# Editing a minibinder along the edge of an avian galectin

The surface this binder covered was formed mostly by beta strands from the two ends of an avian galectin's chain. They offered backbone groups for hydrogen bonding and a mix of oily and polar side chains.

Target: LGTFEMFNLDWKVGGTMKIKGHISENADRFAINLGCKSSDLALHFNPRFNESVIVCNSLCSDNWQQEQRDKHFSFHKGSTVKIIIEFLGDKFLVKLPDGHEVEFPNRHGYDKISYLNIHGGFKVTSFKVE

Starting binder, 84 residues: MPEPDVYIVIEVKDGRPSVDLLSEKEAEERDLDNSIVIRYTGEPPEDDVTLTFSHEGITVTISVEYLLSELELLLEEEEEEEEE

Predicted structure:
């Protein structure tokens, strides 16, 4: 399983992030994490194949906050997918390949995202930040 | 054979973009505070992988296949330095 990590990113409110990747044939789960460092995440976006659920959370000083669960699960192992994330200021909007959208509040008032990692059964093949 | 971490360092200064490919040794010795740093761990991609960033009105597009070619050259330079 590969890891894709970015530091010192300057992704501001109003921006769009587009991520393409390949989901491994035997994926259990993968995560897209956005924040200021690995211990402090504004958005943890975590599709779980073994639970058929998308889990979202925030992380504050290594402490996970309240989970948000979305049972609309349309990811498939072994597929290539494009995920679009909008940084709207008061929330993030994650657009899924089938047109479903997941909203998650910007609980801690980030005005920019400077850290990203993607791990688990997801291999990044294209990344774009506008 | 373990694959090394790949460090892609991007800086836009005074409207001028630069992209460097660093080994782990070079990344440990360099001041990266003012650079966007990508640490990529995994097998080399079979297809061309494109990374696109927009910063301060400048769009930088990076081909991973091109950067892997630069990494090979970088490793050759380290071997020559070690022989000296």
């Amino acid at each position: 399983l590969g890891t894709f990590e970015m530091f010192n990113l300057d992704w501001k409110v109003g921006g769009t992030m587009k991520i393409k990747g390949h989901i491994s044939e035997n994926a259990d789960r993968f995560a897209i994490n956005l924040g200021c460092k690995s211990s402090d995440l504004a958005l943890h976006f975590n599709p779980r194949f073994n639970e058929s659920v998308i889990v979202c959370n925030s992380l504050c000083s290594d402490n996970w906050q309240q989970e948000q669960r979305d049972k609309h699960f349309s990811f498939h192992k072994g597929s290539t997918v494009k995920i679009i994330i909008e940084f709207l200021g008061d929330k993030f909007l994650v657009k899924l390949p089938d047109g479903h959208e997941v909203e998650f509040p910007n609980r801690h008032g980030y005005d920019k995202i400077s850290y990203l990692n993607i791990h688990g059964g997801f291999k990044v093949t294209s990344f774009k930040v506008e | 054979m373990p694959e090394p971490d790949v460090y892609i360092v991007i800086e836009v200064k005074d409207g001028r973009p630069s992209v460097d490919l660093l080994s782990e040794k070079e990344a440990e010795e360099r001041d990266l505070d003012n650079s966007i740093v990508i640490r990529y761990t995994g097998e080399p991609p079979e297809d061309d992988v494109t990374l696109t960033f927009s910063h301060e009105g400048i769009t930088v597009t990076i081909s991973v296949e091109y950067l892997l070619s630069e990494l090979e050259l970088l490793l050759e330079e380290e071997e020559e330095e070690e022989e000296e």

The binder's third strand paired with the target's Thr3, Glu5 and Phe7, and its fourth with the target's Phe127 and Val129. Each design came from editing the best binder so far. All structures and binding effects were computed rather than measured, and may be mistaken.

## Design 1: serine 35 to aspartate, tyrosine 40 to arginine

The binder's Ser35 made a backbone hydrogen bond to the target's Asn8, and its Tyr40 rested against the target's Phe4. With both edits in place, predicted binding was weaker than for the starting design.

No reliable pose emerged. Putting charged arginine beside an oily ring may have been costly, but the aspartate could also have been responsible.

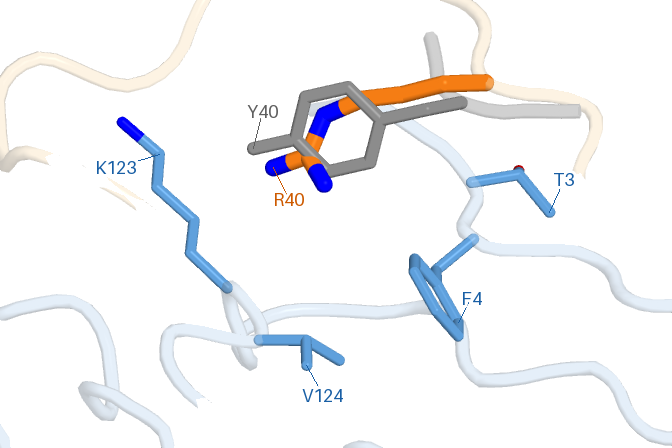
Tyrosine 40 to arginine, with the old side chain gray, the new one orange, and the target's Thr3, Phe4, Lys123 and Val124 blue. Dashes in these pictures mark polar contacts in a single prediction; some don't hold up in repeat predictions, and the text doesn't count them.

## Design 2: phenylalanine 53 to isoleucine

Phe53, on the binder's fourth strand, lay against the target's Met6 and Phe127. The edit appeared to improve modelled binding and was carried forward.

Isoleucine kept both contacts and also reached the target's Val129. A smaller, branched side chain probably fitted this hydrophobic patch better than a broad ring.

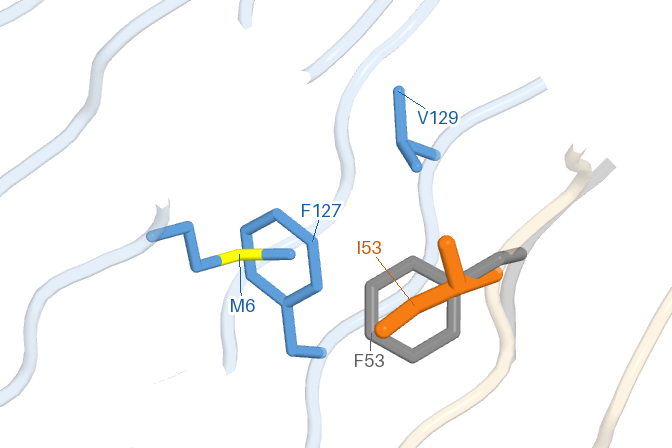
Phenylalanine 53 to isoleucine, beside the target's Met6, Phe127 and Val129.

## Design 3: glutamate 11 to aspartate, proline 44 to leucine, isoleucine 53 to valine

The binder's Ile53 touched the target's Met6, Phe127 and Val129, while its first-strand Glu11 and loop residue Pro44 had no lasting contact. The combination appeared beneficial to predicted binding, and all three edits were kept.

Valine retained the target's Phe127 and Val129 but not Met6, and the other new residues stayed clear. The binder's Glu46 lost a salt bridge to the target's Lys123. These contacts did not explain the gain.

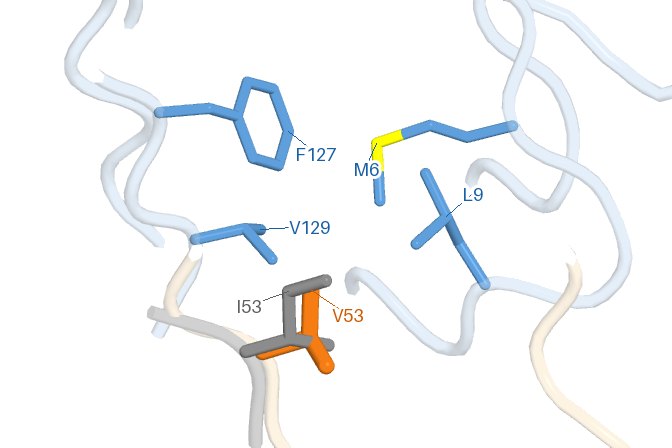
Isoleucine 53 to valine, with the target's Met6, Leu9, Phe127 and Val129.

## Design 4: isoleucine 36 to valine, glutamate 43 to serine, threonine 50 to isoleucine

The binder's third-strand Ile36 grazed the target from Met6 to Leu9, its loop residue Glu43 touched the target's Leu1, and its fourth-strand Thr50 paired backbones with the target's Thr125 and Phe127. In the predictions, this binder performed like the best design so far and was set aside.

Valine still only brushed the surface, and serine lost contact. Isoleucine preserved the strand pairing, which needs no side-chain hydroxyl.

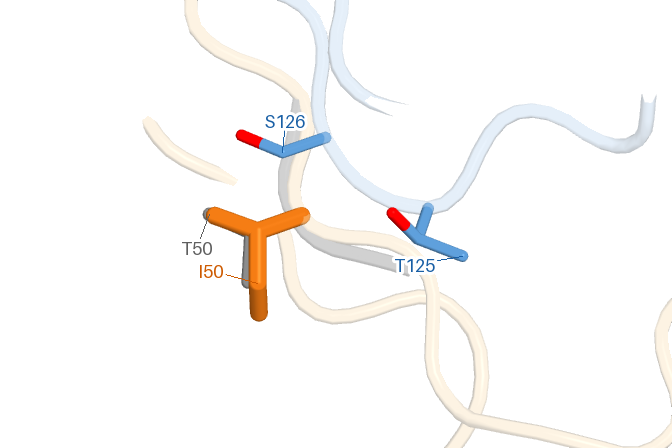
Threonine 50 to isoleucine, near the target's Thr125 and Ser126.

## Design 5: isoleucine 36 to leucine, threonine 50 to isoleucine, serine 54 to asparagine

The binder's loosely touching Ile36 and backbone-paired Thr50 changed again, along with its fourth-strand Ser54, which skimmed the target's Val129. The computed binding outlook was likely positive, and the edits were adopted.

Leucine settled against the target's Leu9, while contacts at the other two positions were unchanged. Leucine branches farther from the backbone than isoleucine or valine, which may have helped it reach, though its effect was not isolated.

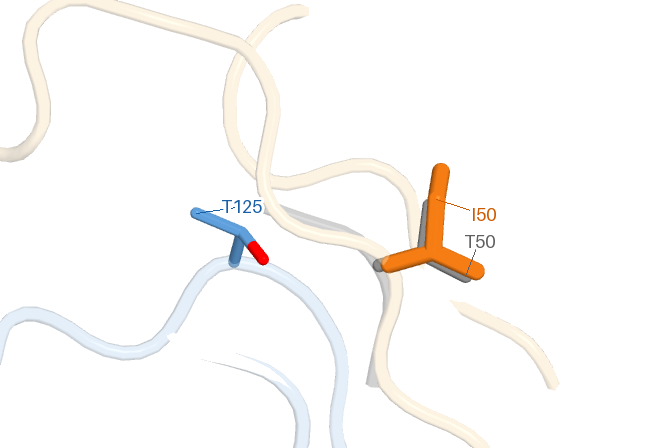
Threonine 50 to isoleucine, beside the target's Thr125.

## Design 6: threonine 41 to aspartate, valine 49 to isoleucine, tyrosine 66 to proline

The binder's third-strand Thr41 paired with the target's Thr3, and its fourth-strand Val49 pressed against the target's Val124 and Thr125. Its loop residue Tyr66 had no stable contact. With these edits in place, predicted binding was far weaker than for the best design so far.

The binder shifted. Aspartate kept the pairing and leaned on the target's Thr3, but isoleucine lost contact, and the binder's Glu43 lost a salt bridge to the target's Lys123. Extra bulk at position 49 or a loop constrained by proline might have caused the move.

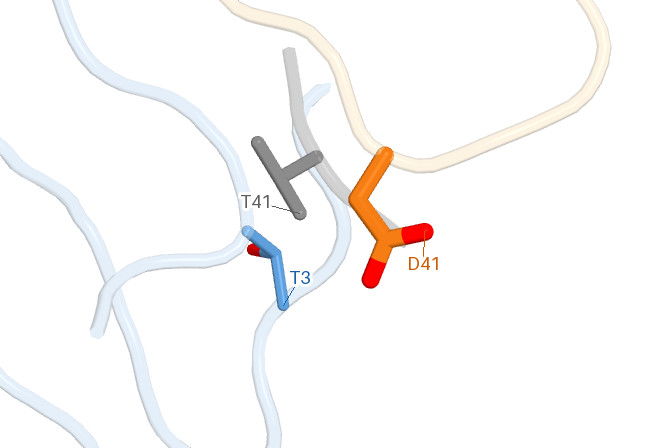
Threonine 41 to aspartate near the target's Thr3, with the old binder overlaid on the new pose.

## Design 7: glutamate 84 to asparagine

Glu84, the binder's last residue, had no sustained contact with the target. The edit appeared to have no effect on predicted binding and was not kept.

Asparagine also stayed clear, so the lost charge probably mattered little.

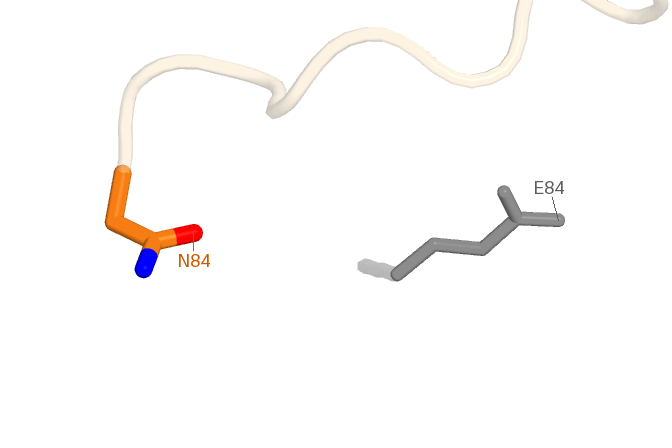
Glutamate 84 to asparagine, with the old binder overlaid on the new pose and no target residue nearby.

## Design 8: glutamate 82 to aspartate

Glu82 sat in the binder's second helix, off the interface. Shortening it appeared inconsequential for modelled binding, and glutamate stayed.

Aspartate made no lasting contact either. The binder's Glu43 lost its salt bridge to the target's Lys123, suggesting that this pairing was dispensable.

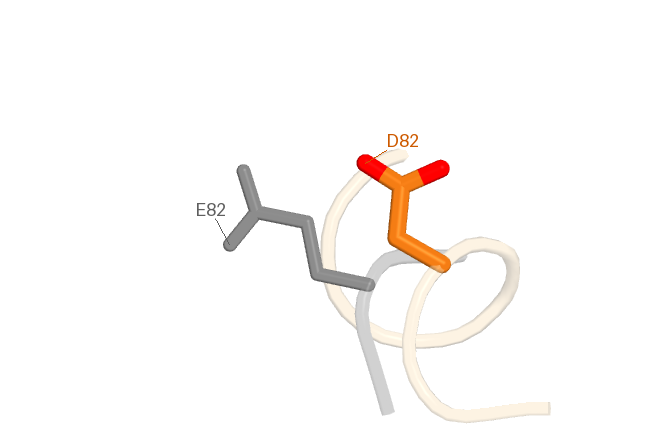
Glutamate 82 to aspartate, with no target residue close enough to show.

## Design 9: glutamate 82 to aspartate, glutamate 84 to asparagine

Neither of these glutamates near the binder's end engaged the target. The binder bearing both edits was predicted to match the best design so far and did not replace it.

Both new residues remained off the interface, as they had singly.

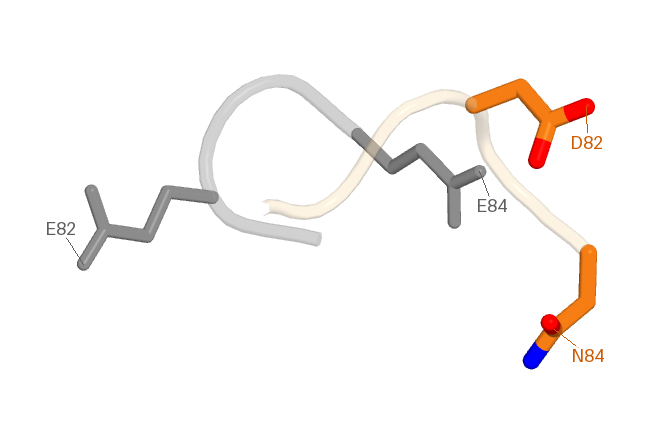
Glutamate 82 to aspartate and glutamate 84 to asparagine, with the old binder overlaid on the new pose and no target residue nearby.

## Design 10: tyrosine 40 to leucine, glutamate 82 to aspartate, glutamate 84 to asparagine

The same two distant edits accompanied a change to the binder's third-strand Tyr40, which touched the target's Phe4. The predicted binding outlook was likely neutral, and nothing was carried forward.

Leucine still met the target's Phe4, although the binder's Asp33 and Val49 lost their contacts. An oily side chain without a ring seemed adequate here.

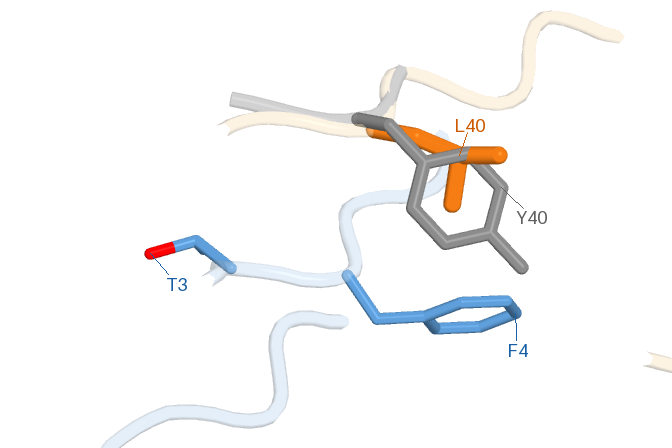
Tyrosine 40 to leucine, beside the target's Thr3 and Phe4.

## Design 11: proline 2 to isoleucine, aspartate 48 to proline

Both positions lay in binder loops, where Pro2 had no lasting contact and Asp48 just brushed the target's Thr125. With these edits in place, computed binding was stronger than for the best design so far, and both were kept.

Neither new residue gained a contact. Elsewhere, the binder's Tyr40 hydrogen-bonded to the backbone of the target's Val124, and its Glu43 and Leu51 met the target's Leu1 and Phe127, respectively, while its Arg39 and Val49 lost some packing. Proline may have stiffened the approach to the fourth strand, but neither edit was tried alone.

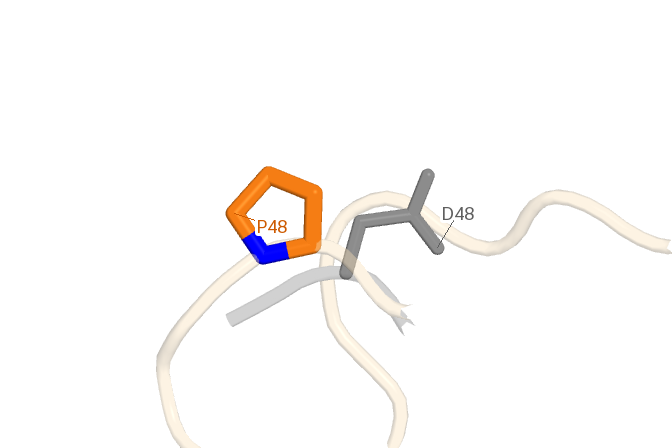
Aspartate 48 to proline, with no target residue near enough to draw.

## Design 12: glutamate 3 to asparagine, threonine 41 to serine, valine 49 to alanine

The binder's Glu3 lay in a loop off the interface, its Thr41 paired with the target's Thr3, and its Val49 touched the target's Thr125. The edits appeared to impair predicted binding.

Serine and alanine kept those contacts, but the binder's Asp33 and Tyr40 lost hydrogen bonds to the target. Threonine and valine favor strands, so replacing them may have loosened the binding edge.

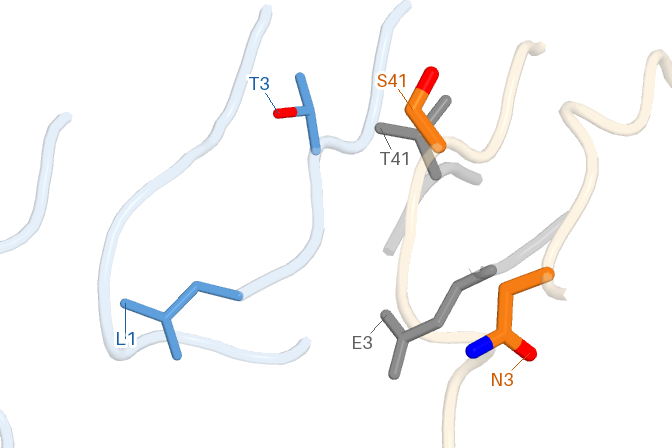
Threonine 41 to serine and glutamate 3 to asparagine, with the target's Leu1 and Thr3.

## Design 13: threonine 41 to serine, valine 49 to histidine, leucine 51 to phenylalanine

The binder's Thr41 and Val49 met the target's Thr3 and Thr125, while its fourth-strand Leu51 nestled against the target's Phe4 and Phe127. This set appeared highly detrimental to modelled binding.

Those contacts survived, and histidine hydrogen-bonded to the backbone of the target's Val124, while the binder's Tyr40 lost its bond there. The two larger side chains may have crowded the interface.

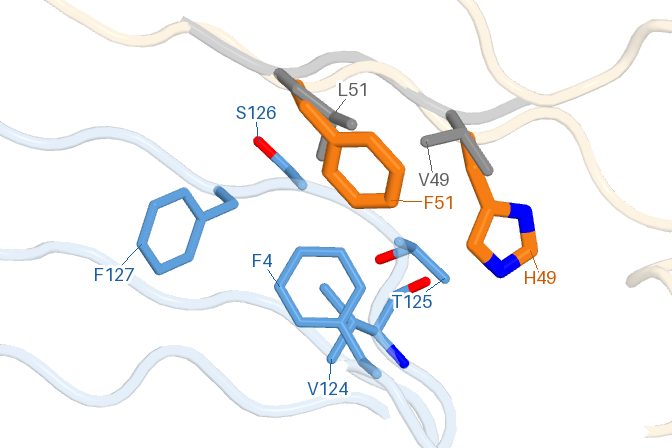
Leucine 51 to phenylalanine and valine 49 to histidine, with the target's Phe4 and Val124 through Phe127.

## Design 14: valine 64 to alanine, glutamate 84 to asparagine

Neither the binder's fifth-strand Val64 nor its terminal Glu84 held on to the target. In the predictions, the edited binder greatly underperformed the best design so far.

The new residues stayed clear too, yet the binder's Tyr40, Glu43 and Leu51 each lost an interaction. The terminal edit had been neutral earlier, pointing to alanine, which perhaps weakened the fold behind the interface.

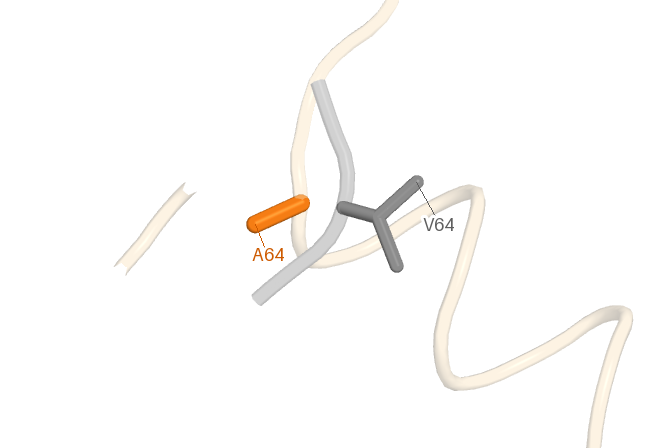
Valine 64 to alanine, with no target residue in range.

## Design 15: arginine 39 to histidine, leucine 44 to methionine, aspartate 47 to glutamate

The binder's third-strand Arg39 paired backbones and formed a salt bridge with the target's Glu5, and lay against the target's Phe7. The binder's loop residues Leu44 and Asp47 grazed the target's Lys123 and Thr125, respectively. The computed binding outlook was likely negative.

Histidine kept only the backbone pairing, methionine made no stable contact, and glutamate settled on the target's Thr125. Shorter and mostly uncharged, histidine plausibly gave up more than new contacts elsewhere repaid.

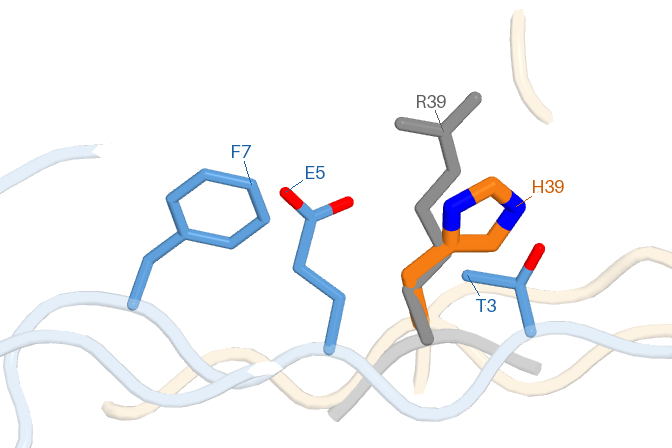
Arginine 39 to histidine, with the target's Thr3, Glu5 and Phe7.

## Design 16: aspartate 33 to glutamine, serine 35 to histidine, threonine 52 to tryptophan

The binder's loop residues Asp33 and Ser35 made backbone hydrogen bonds to the target's Asn8. Its fourth-strand Thr52 paired with the target's Phe127 and Val129 and touched the intervening Lys128. With these edits in place, expected binding was much weaker than for the best design so far.

Histidine and tryptophan preserved their positions' contacts, but glutamine lost its hydrogen bond, as did the binder's Tyr40. Added bulk may have strained the fit, though no single edit could be blamed.

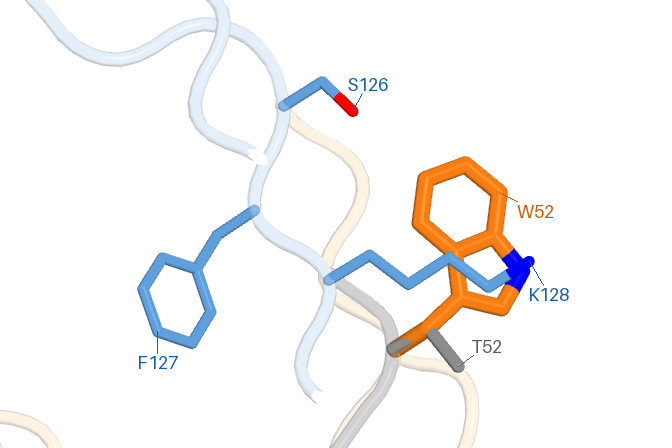
Threonine 52 to tryptophan, beside the target's Ser126, Phe127 and Lys128.

## The resulting binder

Design 11 was the overall best, predicted to bind far better than the start through a confidently modelled interface. It carried Ile2, Asp11, Leu36, Leu44, Pro48, Ile50, Val53 and Asn54.

Final binder: MIEPDVYIVIDVKDGRPSVDLLSEKEAEERDLDNSLVIRYTGELPEDPVILTVNHEGITVTISVEYLLSELELLLEEEEEEEEE

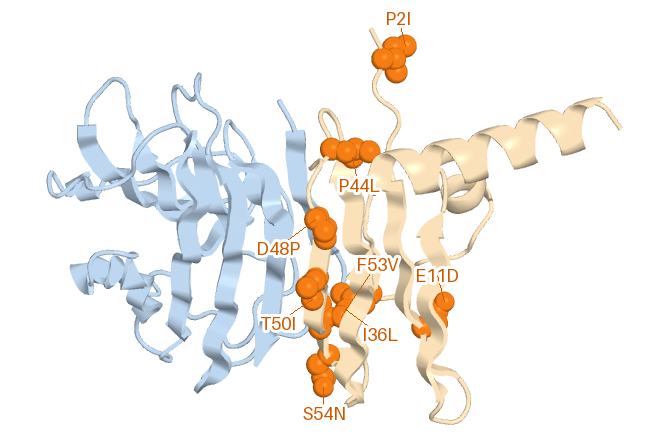
The final complex, with the target pale blue, the binder pale orange and the changed side chains as orange spheres.

## What this target wants

The predictions favored two binder strands pairing with the target's backbone, through binder positions 37, 39 and 41 on one side and 50 and 52 on the other. A binder loop, at positions 32, 33 and 35, held the target's Asn8.

The target's Phe4, Met6, Leu9 and Phe127 suited mostly mid-sized hydrophobic partners: the binder's Leu36, Ile38 and Leu51, with isoleucine or valine preferred to phenylalanine at 53. Binder position 40 accepted tyrosine or leucine, valine suited 49, and arginine at 39 served both the target's Glu5 and Phe7.

Edits near the binder's tail made little predicted difference. The results, largely from combined edits, argued against a charge at binder position 40, bulky rings at 49, 51 or 52, and replacing the binder's Ser35, Arg39 or Thr41. They also argued against shrinking its Val64, which seemed to matter without touching the target.